# Side-chain replacements in a minibinder against an ABC transporter protein

The target was an ABC transporter domain-containing protein from Lactobacillales.

Target sequence: MLECKDITVNYQGKTVLDHCNLSIKKGEIVGIMGESGSGKSTLARVILGIEKPTQGQVLLDGKTYSIKEDGVRILVVFQDSFHAVNPRFTVKEILLEALSKDFPMDQVDTVLKEVGLPSEVLEKRARELSGGQLQRVCIARTLLLNPDVIIFDESLSGLDPKTQVQILQLLYKIHGKYQNTFIFIAHDEQLCRAICDRILILENGQFTREIQDLAEAT

Starting binder sequence: SADEELVAFAAYLLARLGKWRRESGNPNPDDFVRQLLNYLRYIYETTTDPDARAAAARQIAEAERILRQ

Modelled complex:
């Protein structure tokens, strides 16, 4: 489904990723963990197709993935939802930003319901929403594009514990319905162990360990 | 109901965190278990659904059992 083959990234003579390999099956929930400076954000940008690696390639369904040729099939929900949107935009403008002018509004209303937001929020501006509400809007925007892979890039950091559990429940329900492939990029082992099928540990630009079979909870 | 679904999800997470606690033999998951316990207590105190309240009570007991290890 998704593969990174021999991914190497050099910045100004410094190796940030060094021959990284991974394979993620369709519908898997995979955590990628590591300390600050381990290369996680660089790896996310390479997978998204917005940064070209120095060596190697990203494959989606056995073919080299390119936004230019394939369209956007891998999307990200960022940690800081407030900076991921124009705070002066209405929720409606945020959701429709990447969609056609003729996109059916009943589908927008359906996705809002799926993320637990009432349709009345469409007229509110991003700055009028709580952090948890804005995160749900960003998730809804991603779902409207129907991606194969969703990356959650530290997306739950900075939320209060109650909101984190509510968002995790939401993601669990979305995954059960759509069977998207999820990649959680995090440094919180507890979150990853709670929801991921396995965890890959990235250290100094290399995958050093894998924690497997986390889905077996009985 | 929505509250029953929340409790069922918390139960799912507690089962996974409890497994981790047993296998590791240390308190690595305990911070998250405490978060779930607080959330379950909130549901127990505020829900109007008696099935959700009963399910929350069972999962509160499970979370407390995990933390006592």
């Amino acid at each position: 489904m998704l593969e990174c083959k021999d991914i190497t990234v050099n910045y100004q003579g410094k190796t940030v990723l060094d021959h990284c390999n991974l394979s993620i099956k369709k519908g898997e929930i995979v955590g990628i963990m590591g300390e600050s400076g381990s290369g996680k954000s660089t790896l996310a940008r390479v997978i998204l197709g917005i940064e070209k690696p120095t060596q190697g390639q990203v494959l989606l369904d056995g073919k080299t993935y390119s936004i230019k040729e394939d369209g956007v099939r891998i999307l990200v929900v960022f940690q800081d939802s407030f900076h991921a949107v124009n705070p002066r935009f209405t929720v409606k403008e945020i959701l429709l930003e990447a969609l056609s002018k003729d996109f059916p509004m009943d589908q927008v209303d359906t996705v809002l319901k799926e993320v637990g937001l009432p349709s009345e929020v469409l007229e509110k501006r991003a700055r009028e929403l709580s952090g948890g509400q804005l995160q749900r809007v960003c998730i809804a925007r991603t779902l409207l594009l129907n991606p194969d892979v969703i990356i959650f890039d530290e997306s739950l950091s900075g939320l209060d514990p109650k909101t984190q559990v509510q968002i995790l429940q939401l993601l669990y329900k979305i995954h059960g319905k759509y069977q998207n492939t999820f990649i959680f990029i995090a440094h919180d082992e507890q979150l990853c162990r709670a929801i991921c099928d396995r965890i890959l540990i990235l250290e100094n630009g290399q995958f050093t360990r894998e924690i497997q079979d986390l889905a077996e909870a009985t | 109901s929505a509250d029953e679904e929340l409790v069922a999800f918390a139960a799912y997470l507690l089962a996974r965190l409890g497994k981790w606690r047993r296998e590791s033999g240390n308190p690595n998951p305990d911070d998250f278990v405490r978060q779930l316990l607080n959330y379950l207590r909130y549901i127990y105190e505020t829900t109007t659904d008696p099935d959700a309240r009963a399910a929350a009570a069972r999962q509160i007991a499970e979370a407390e059992r995990i933390l006592r290890q």

All structures and binding effects were computed rather than measured, and may be mistaken.

## The target-facing side of helix 1

The first variant, Leu6→Phe/Leu17→Val in the binder, ranked lower than the starting design, which remained the incumbent. Leu6 had rested against target Gln169, while Leu17 had only grazed target Gln190 and Ala194. The variant could not be placed reliably on the target. A rigid ring may fit poorly at position 6, and β-branched valine suits a helix less well than leucine, so either replacement could have been responsible.

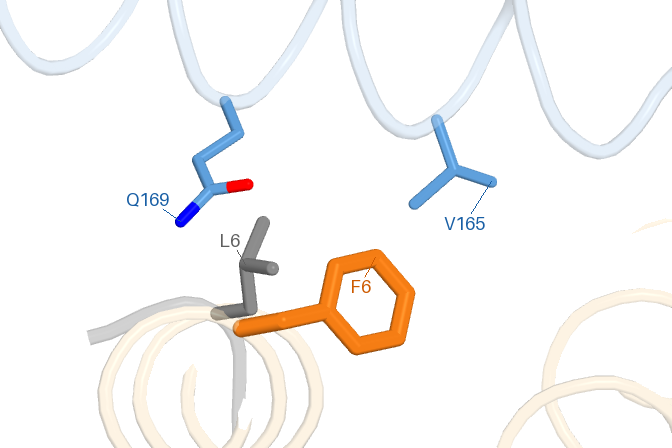
Leu6→Phe beside target Val165 and Gln169, with the old side chain in gray, the new one in orange and target residues in blue. Only one of the repeated predictions is pictured each time, with dashes for its possible hydrogen bonds; the text goes by what most predictions agree on, which may be fewer bonds.

With Leu6→Met/Tyr12→Arg, predicted binding was greatly improved, and this variant became the incumbent. The flexible methionine kept the contact with target Gln169 and also reached target Gln166. Arg12 lay against target Tyr172, as the tyrosine had, and added a hydrogen bond to it. On helix 2, binder Tyr39 gained a hydrogen bond to target Gln166. The benefit could not be assigned to either replacement alone.

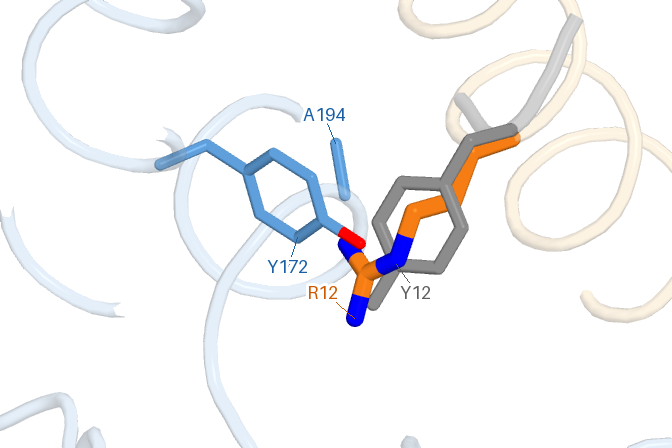
Tyr12→Arg with target Tyr172 and Ala194.

## The surface around target Gln190

Trp20→Tyr/Asn28→Tyr was far inferior to the incumbent by the score. Trp20 had covered target Glu189, Gln190 and Arg193, whereas Asn28, in the binder's loop, had only brushed Gln190. No dependable arrangement of the new complex emerged. Tyrosine may be too small to span the surface that the indole had covered, although the loop replacement could also have contributed.

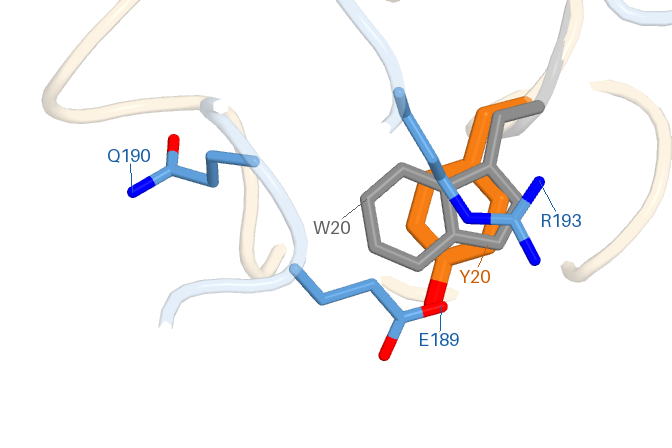
Trp20→Tyr with target Glu189, Gln190 and Arg193.

The predicted effect of Lys19→Thr/Phe32→Tyr was strongly negative. Lys19 had made marginal contact with target Asp213, but Phe32 had nestled among target Leu168, Gln190 and Ala194, with a backbone hydrogen bond to Gln190. The variant's position was uncertain. One possible cost was burying a hydroxyl in a largely nonpolar site; another was threonine's weak preference for helices.

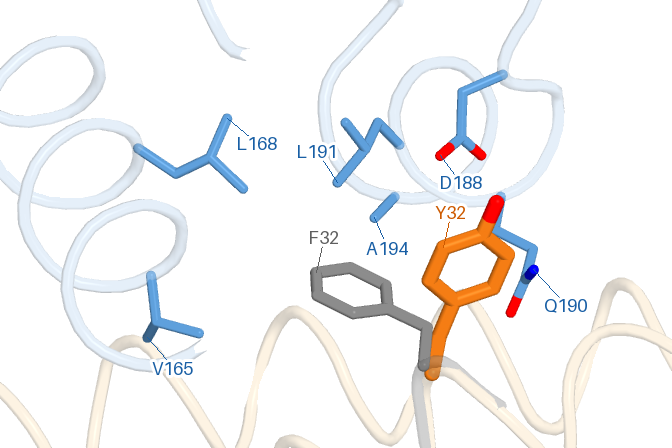
Phe32→Tyr overlaid on the incumbent's pose, among target residues including Leu168, Gln190, Leu191 and Ala194.

Lys19→Met/Asp31→Pro ranked far lower than the incumbent. The original residues had scarcely reached target Asp213 and Gln190, respectively, and the variant had no well-defined binding mode, so the contacts did not explain the loss. Proline may have altered the backbone near the start of helix 2, directly beside binder Phe32.

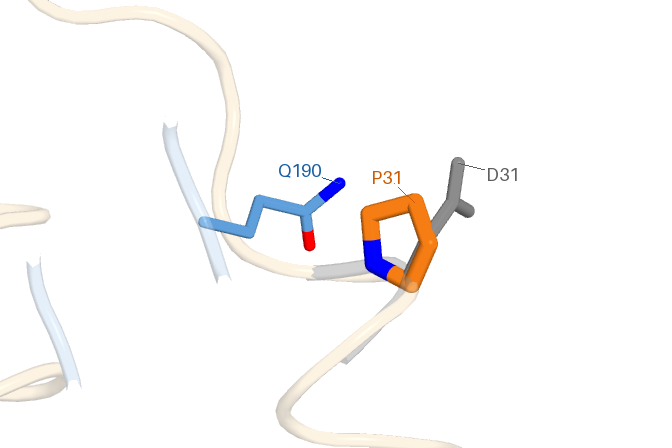
Asp31→Pro superimposed on the incumbent's pose, next to target Gln190.

Predicted binding was sharply reduced by Glu5→Ser/Phe32→Ser. Glu5 had formed a salt bridge with target Lys173, and Phe32 had filled the space by target Leu168 and Ala194. The new contacts could not be established, but small, neutral serine offers neither the charge of the first residue nor the nonpolar bulk of the second.

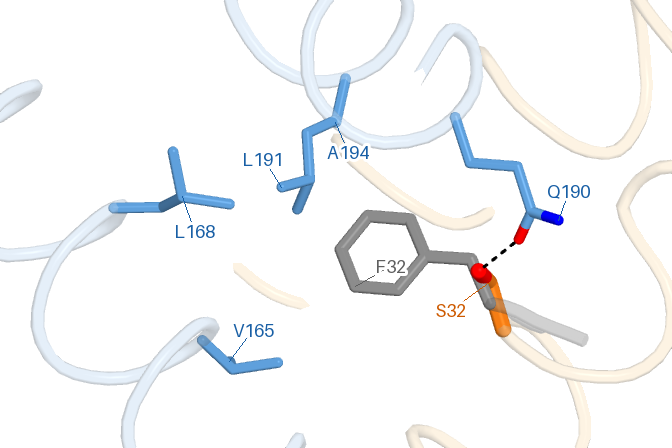
Phe32→Ser with target Val165, Leu168, Gln190, Leu191 and Ala194.

## The middle of helix 1 and the loop region

For Arg12→Lys/Asn28→Leu, the predicted effect was large and negative. Arg12 had leaned on target Tyr172 and hydrogen-bonded to it, while Asn28 had sat at the fringe of target Gln190. The modelled complex was unreliable. Lysine retains the charge but lacks a flat group to lay against a ring, and leucine may have suited the loop less well than asparagine.

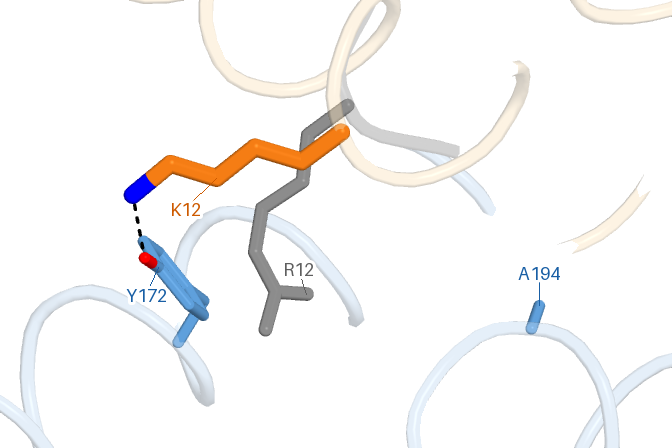
Arg12→Lys with target Tyr172 and Ala194.

Pro29→Asn/Asp31→Met also proved far inferior by the score. Both original residues had only skimmed target Gln190, and the variant found no convincing placement, leaving the result unexplained by contacts. Proline and aspartate often stabilize the first turn of a helix, so their role may have been structural.

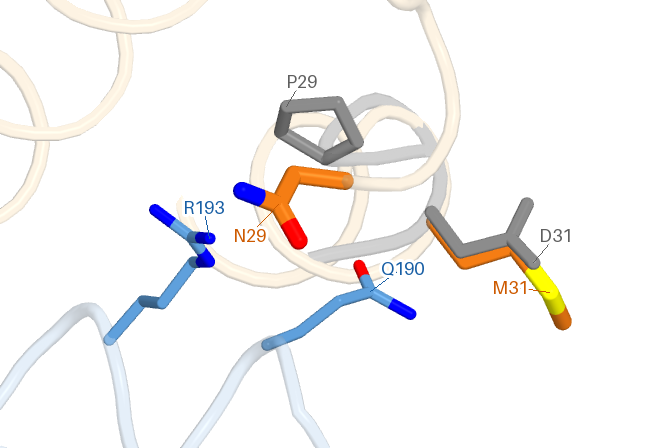
Pro29→Asn/Asp31→Met overlaid on the incumbent's pose, with target Gln190 and Arg193.

The variant carrying Leu13→Gln/Asn28→Gly ranked much lower than the incumbent. Leu13 had made a nonpolar contact with target Ala194, and Asn28 a faint one with target Gln190. How the variant would sit was unclear. Glutamine may have brought a polar amide into a hydrophobic contact, while glycine could have loosened the loop.

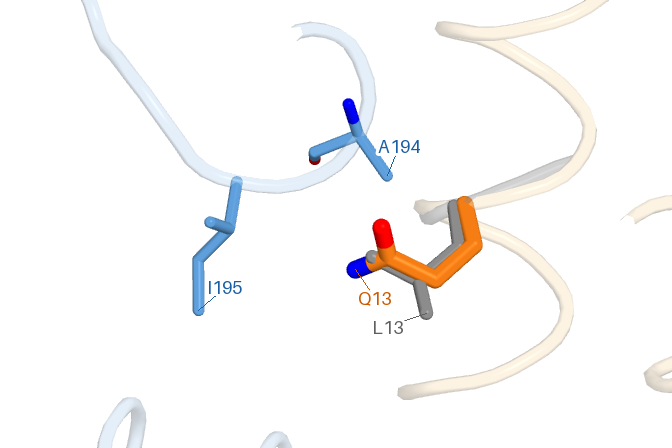
Leu13→Gln superimposed on the incumbent's pose, beside target Ala194 and Ile195.

## Contacts along the target helices

Phe9→Ser/Gln35→Leu greatly reduced predicted binding. Phe9 had lain across target Leu168, Gln169 and Tyr172, and Gln35 had met target Pro161 on the same helix. No trustworthy geometry was obtained for the variant. Removing the ring probably left a broad patch uncovered, but its effect was not separated from that of Leu35.

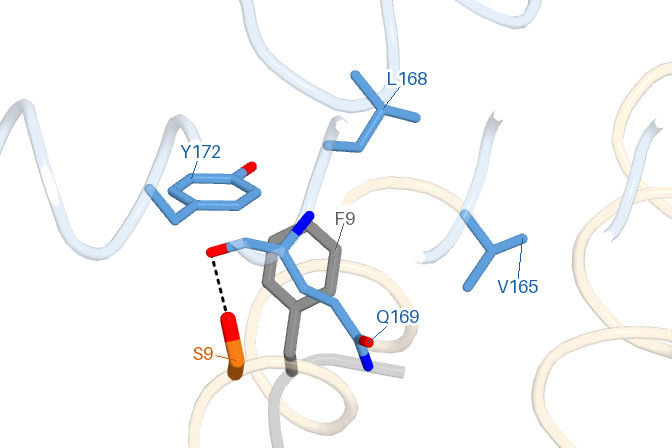
Phe9→Ser with target Val165, Leu168, Gln169 and Tyr172.

By the score, Phe9→Leu/Pro29→Thr was far inferior as well. Its orientation on the target was unresolved. Leucine is hydrophobic, but may not reproduce the ring's reach from target Leu168 to Tyr172. Pro29 had hardly met target Gln190, yet its loss could again have disturbed the start of helix 2.

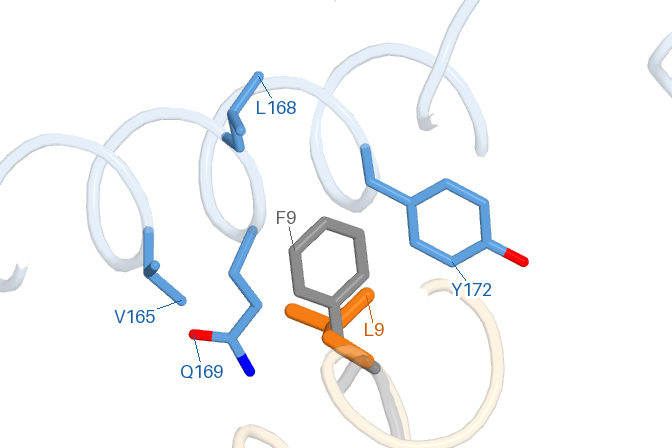
Phe9→Leu overlaid on the incumbent's pose, with target Val165, Leu168, Gln169 and Tyr172.

Arg16→Pro/Phe32→Tyr had a strongly negative predicted effect. Arg16 had hydrogen-bonded to the backbone of target Arg193, Ala194, Cys196 and Leu214, around the end of a helix, where free carbonyls suit a positively charged donor. The variant gave no credible complex. Proline cannot donate these bonds and probably distorted helix 1, while Tyr32 again brought a hydroxyl to the position that had faced target Leu168 and Ala194.

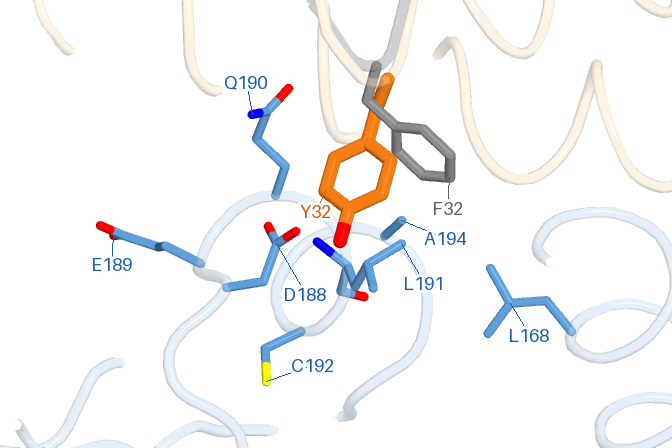
Phe32→Tyr superimposed on the incumbent's pose, among target residues including Leu168, Asp188, Gln190 and Ala194.

## Helix 2 and target Lys162

Pro27→Asp/Tyr42→Glu ranked far higher and became the incumbent, with Met6 and Arg12 retained. Tyr42 had simply rested against target Lys162; Glu42 kept that contact and added a salt bridge. Loop position 27 had no persistent target contact before or after. Elsewhere, binder Glu5 gained a backbone hydrogen bond to target Gln169, binder Ala15 met target Glu216, and binder Lys19 bonded to the backbone of target Asp213, while binder Leu17 lost contact with target Ala194. Charge pairing was a plausible explanation, although Asp27 may have helped indirectly.

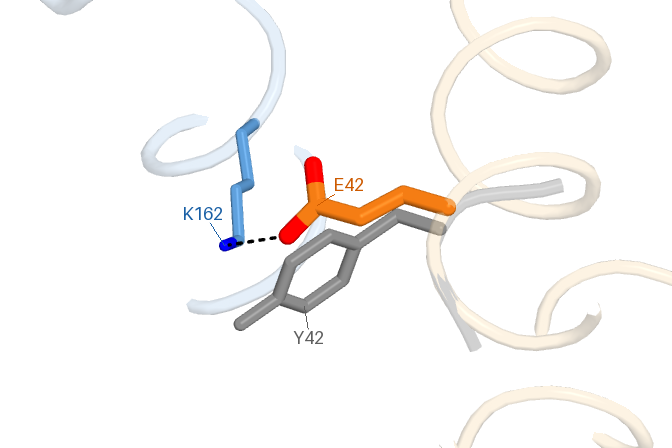
Tyr42→Glu with target Lys162.

Against this incumbent, Phe32→Ser/Glu42→Ser showed much reduced predicted binding. Ser32 kept the backbone hydrogen bond to target Gln190 and added a further bond to it, but lost the ring's contacts with target Val165, Leu191 and Ala194. Ser42 no longer engaged target Lys162. Binder Arg16 and Lys19 gained contact with target Leu214, and Lys19 with target Ala215, but these additions apparently could not offset the combined loss of nonpolar packing and a salt bridge.

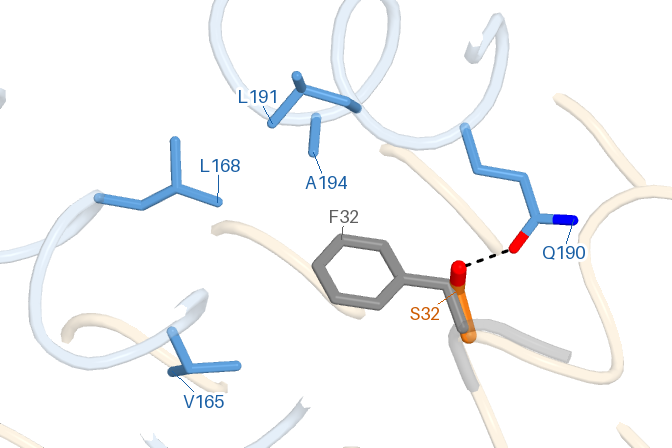
Phe32→Ser amid target Val165, Leu168, Gln190, Leu191 and Ala194.

## Helix 1 opposite target Tyr172 and Lys173

The predicted effect of Glu5→Gln/Asn28→Asp was strongly negative. Gln5, similar in size to glutamate but neutral, lost the salt bridge to target Lys173 and the backbone hydrogen bond to target Gln169. Asp28, like asparagine, only grazed target Gln190. Binder Arg16 gained a bond to the backbone of target Leu214, but binder Ala15 lost its contact with target Glu216, and binder Lys19 its bond to target Asp213. The pattern suggested that charge mattered at position 5, without excluding a cost from Asp28.

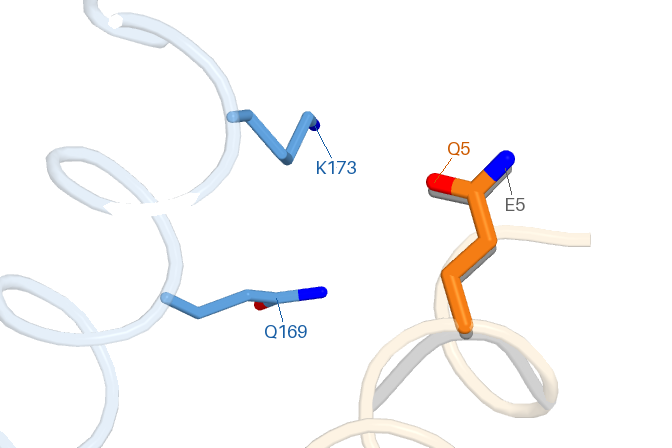
Glu5→Gln with target Gln169 and Lys173.

Ala10→Ile/Arg12→Tyr was superior by the score and replaced the incumbent. Ile10 lightly touched target Val165, where alanine had made no lasting contact. Tyr12 stayed against target Tyr172 without arginine's hydrogen bond. Binder Arg16 and Lys19 gained contact with target Leu214, and Lys19 with target Ala215, while binder Phe32 lost its backbone hydrogen bond to target Gln190. These mixed changes did not clearly explain the gain, but the return to tyrosine indicated that arginine was not essential at position 12.

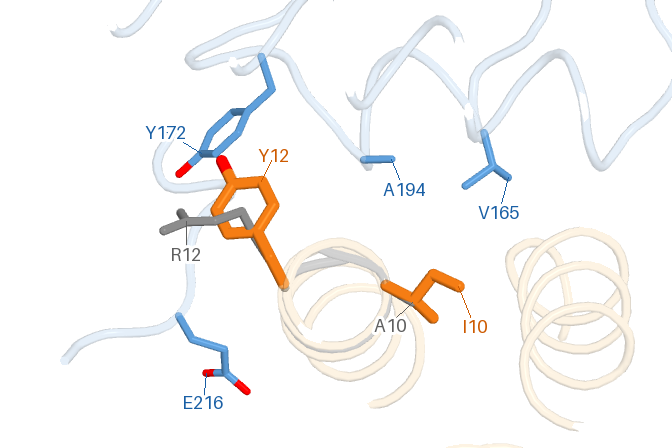
Ala10→Ile/Arg12→Tyr with target Val165, Tyr172, Ala194 and Glu216.

## The whole interface

This last variant was the best overall and ranked far higher than the starting design, from which it differed by Leu6→Met/Ala10→Ile/Pro27→Asp/Tyr42→Glu. Its interface was predicted with confidence.

Final binder sequence: SADEEMVAFIAYLLARLGKWRRESGNDNPDDFVRQLLNYLREIYETTTDPDARAAAARQIAEAERILRQ

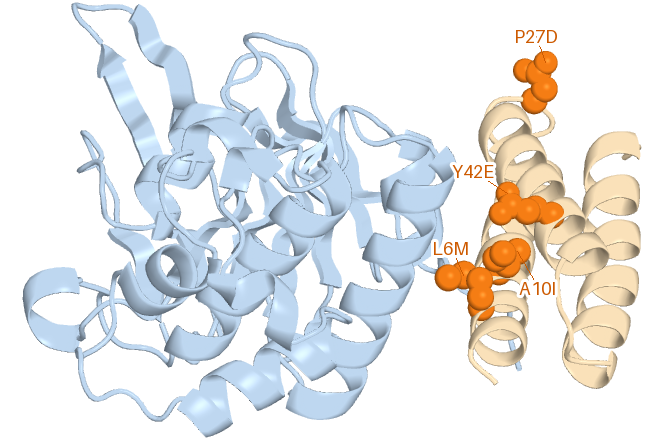
The final complex, with the target in pale blue, the binder in pale orange and side chains that differ from the start as orange spheres.

The predictions favored a hydrophobic center built on binder Phe9, against target Val165, Leu168, Gln169 and Tyr172, and binder Phe32, against target Val165, Gln190, Leu191 and Ala194. Binder Leu13 and Trp20 extended this surface over target Ala194 and Arg193. Flexible Met6 and the hydrogen-bonding Tyr39 of the binder met target Gln166, and binder position 12 accommodated either tyrosine or arginine, both with flat groups, against target Tyr172.

Around that center, the predictions favored complementary charges: binder Glu5 and Glu42 opposite target Lys173 and Lys162, and binder Arg16 and Lys19 donating hydrogen bonds to the target backbone. The final model also paired binder Arg22 with target Glu216 and showed a backbone hydrogen bond between binder Asn28 and target Gln190.

Because replacements came in pairs, preferences at single positions remained inferences. Within that limit, the predictions argued against shrinking the binder's rings at 9, 20 and 32, adding polarity at 13 or 32, neutralizing the acids at 5 and 42, placing proline at 16, or altering Asn28, Pro29 and Asp31 where the loop enters helix 2.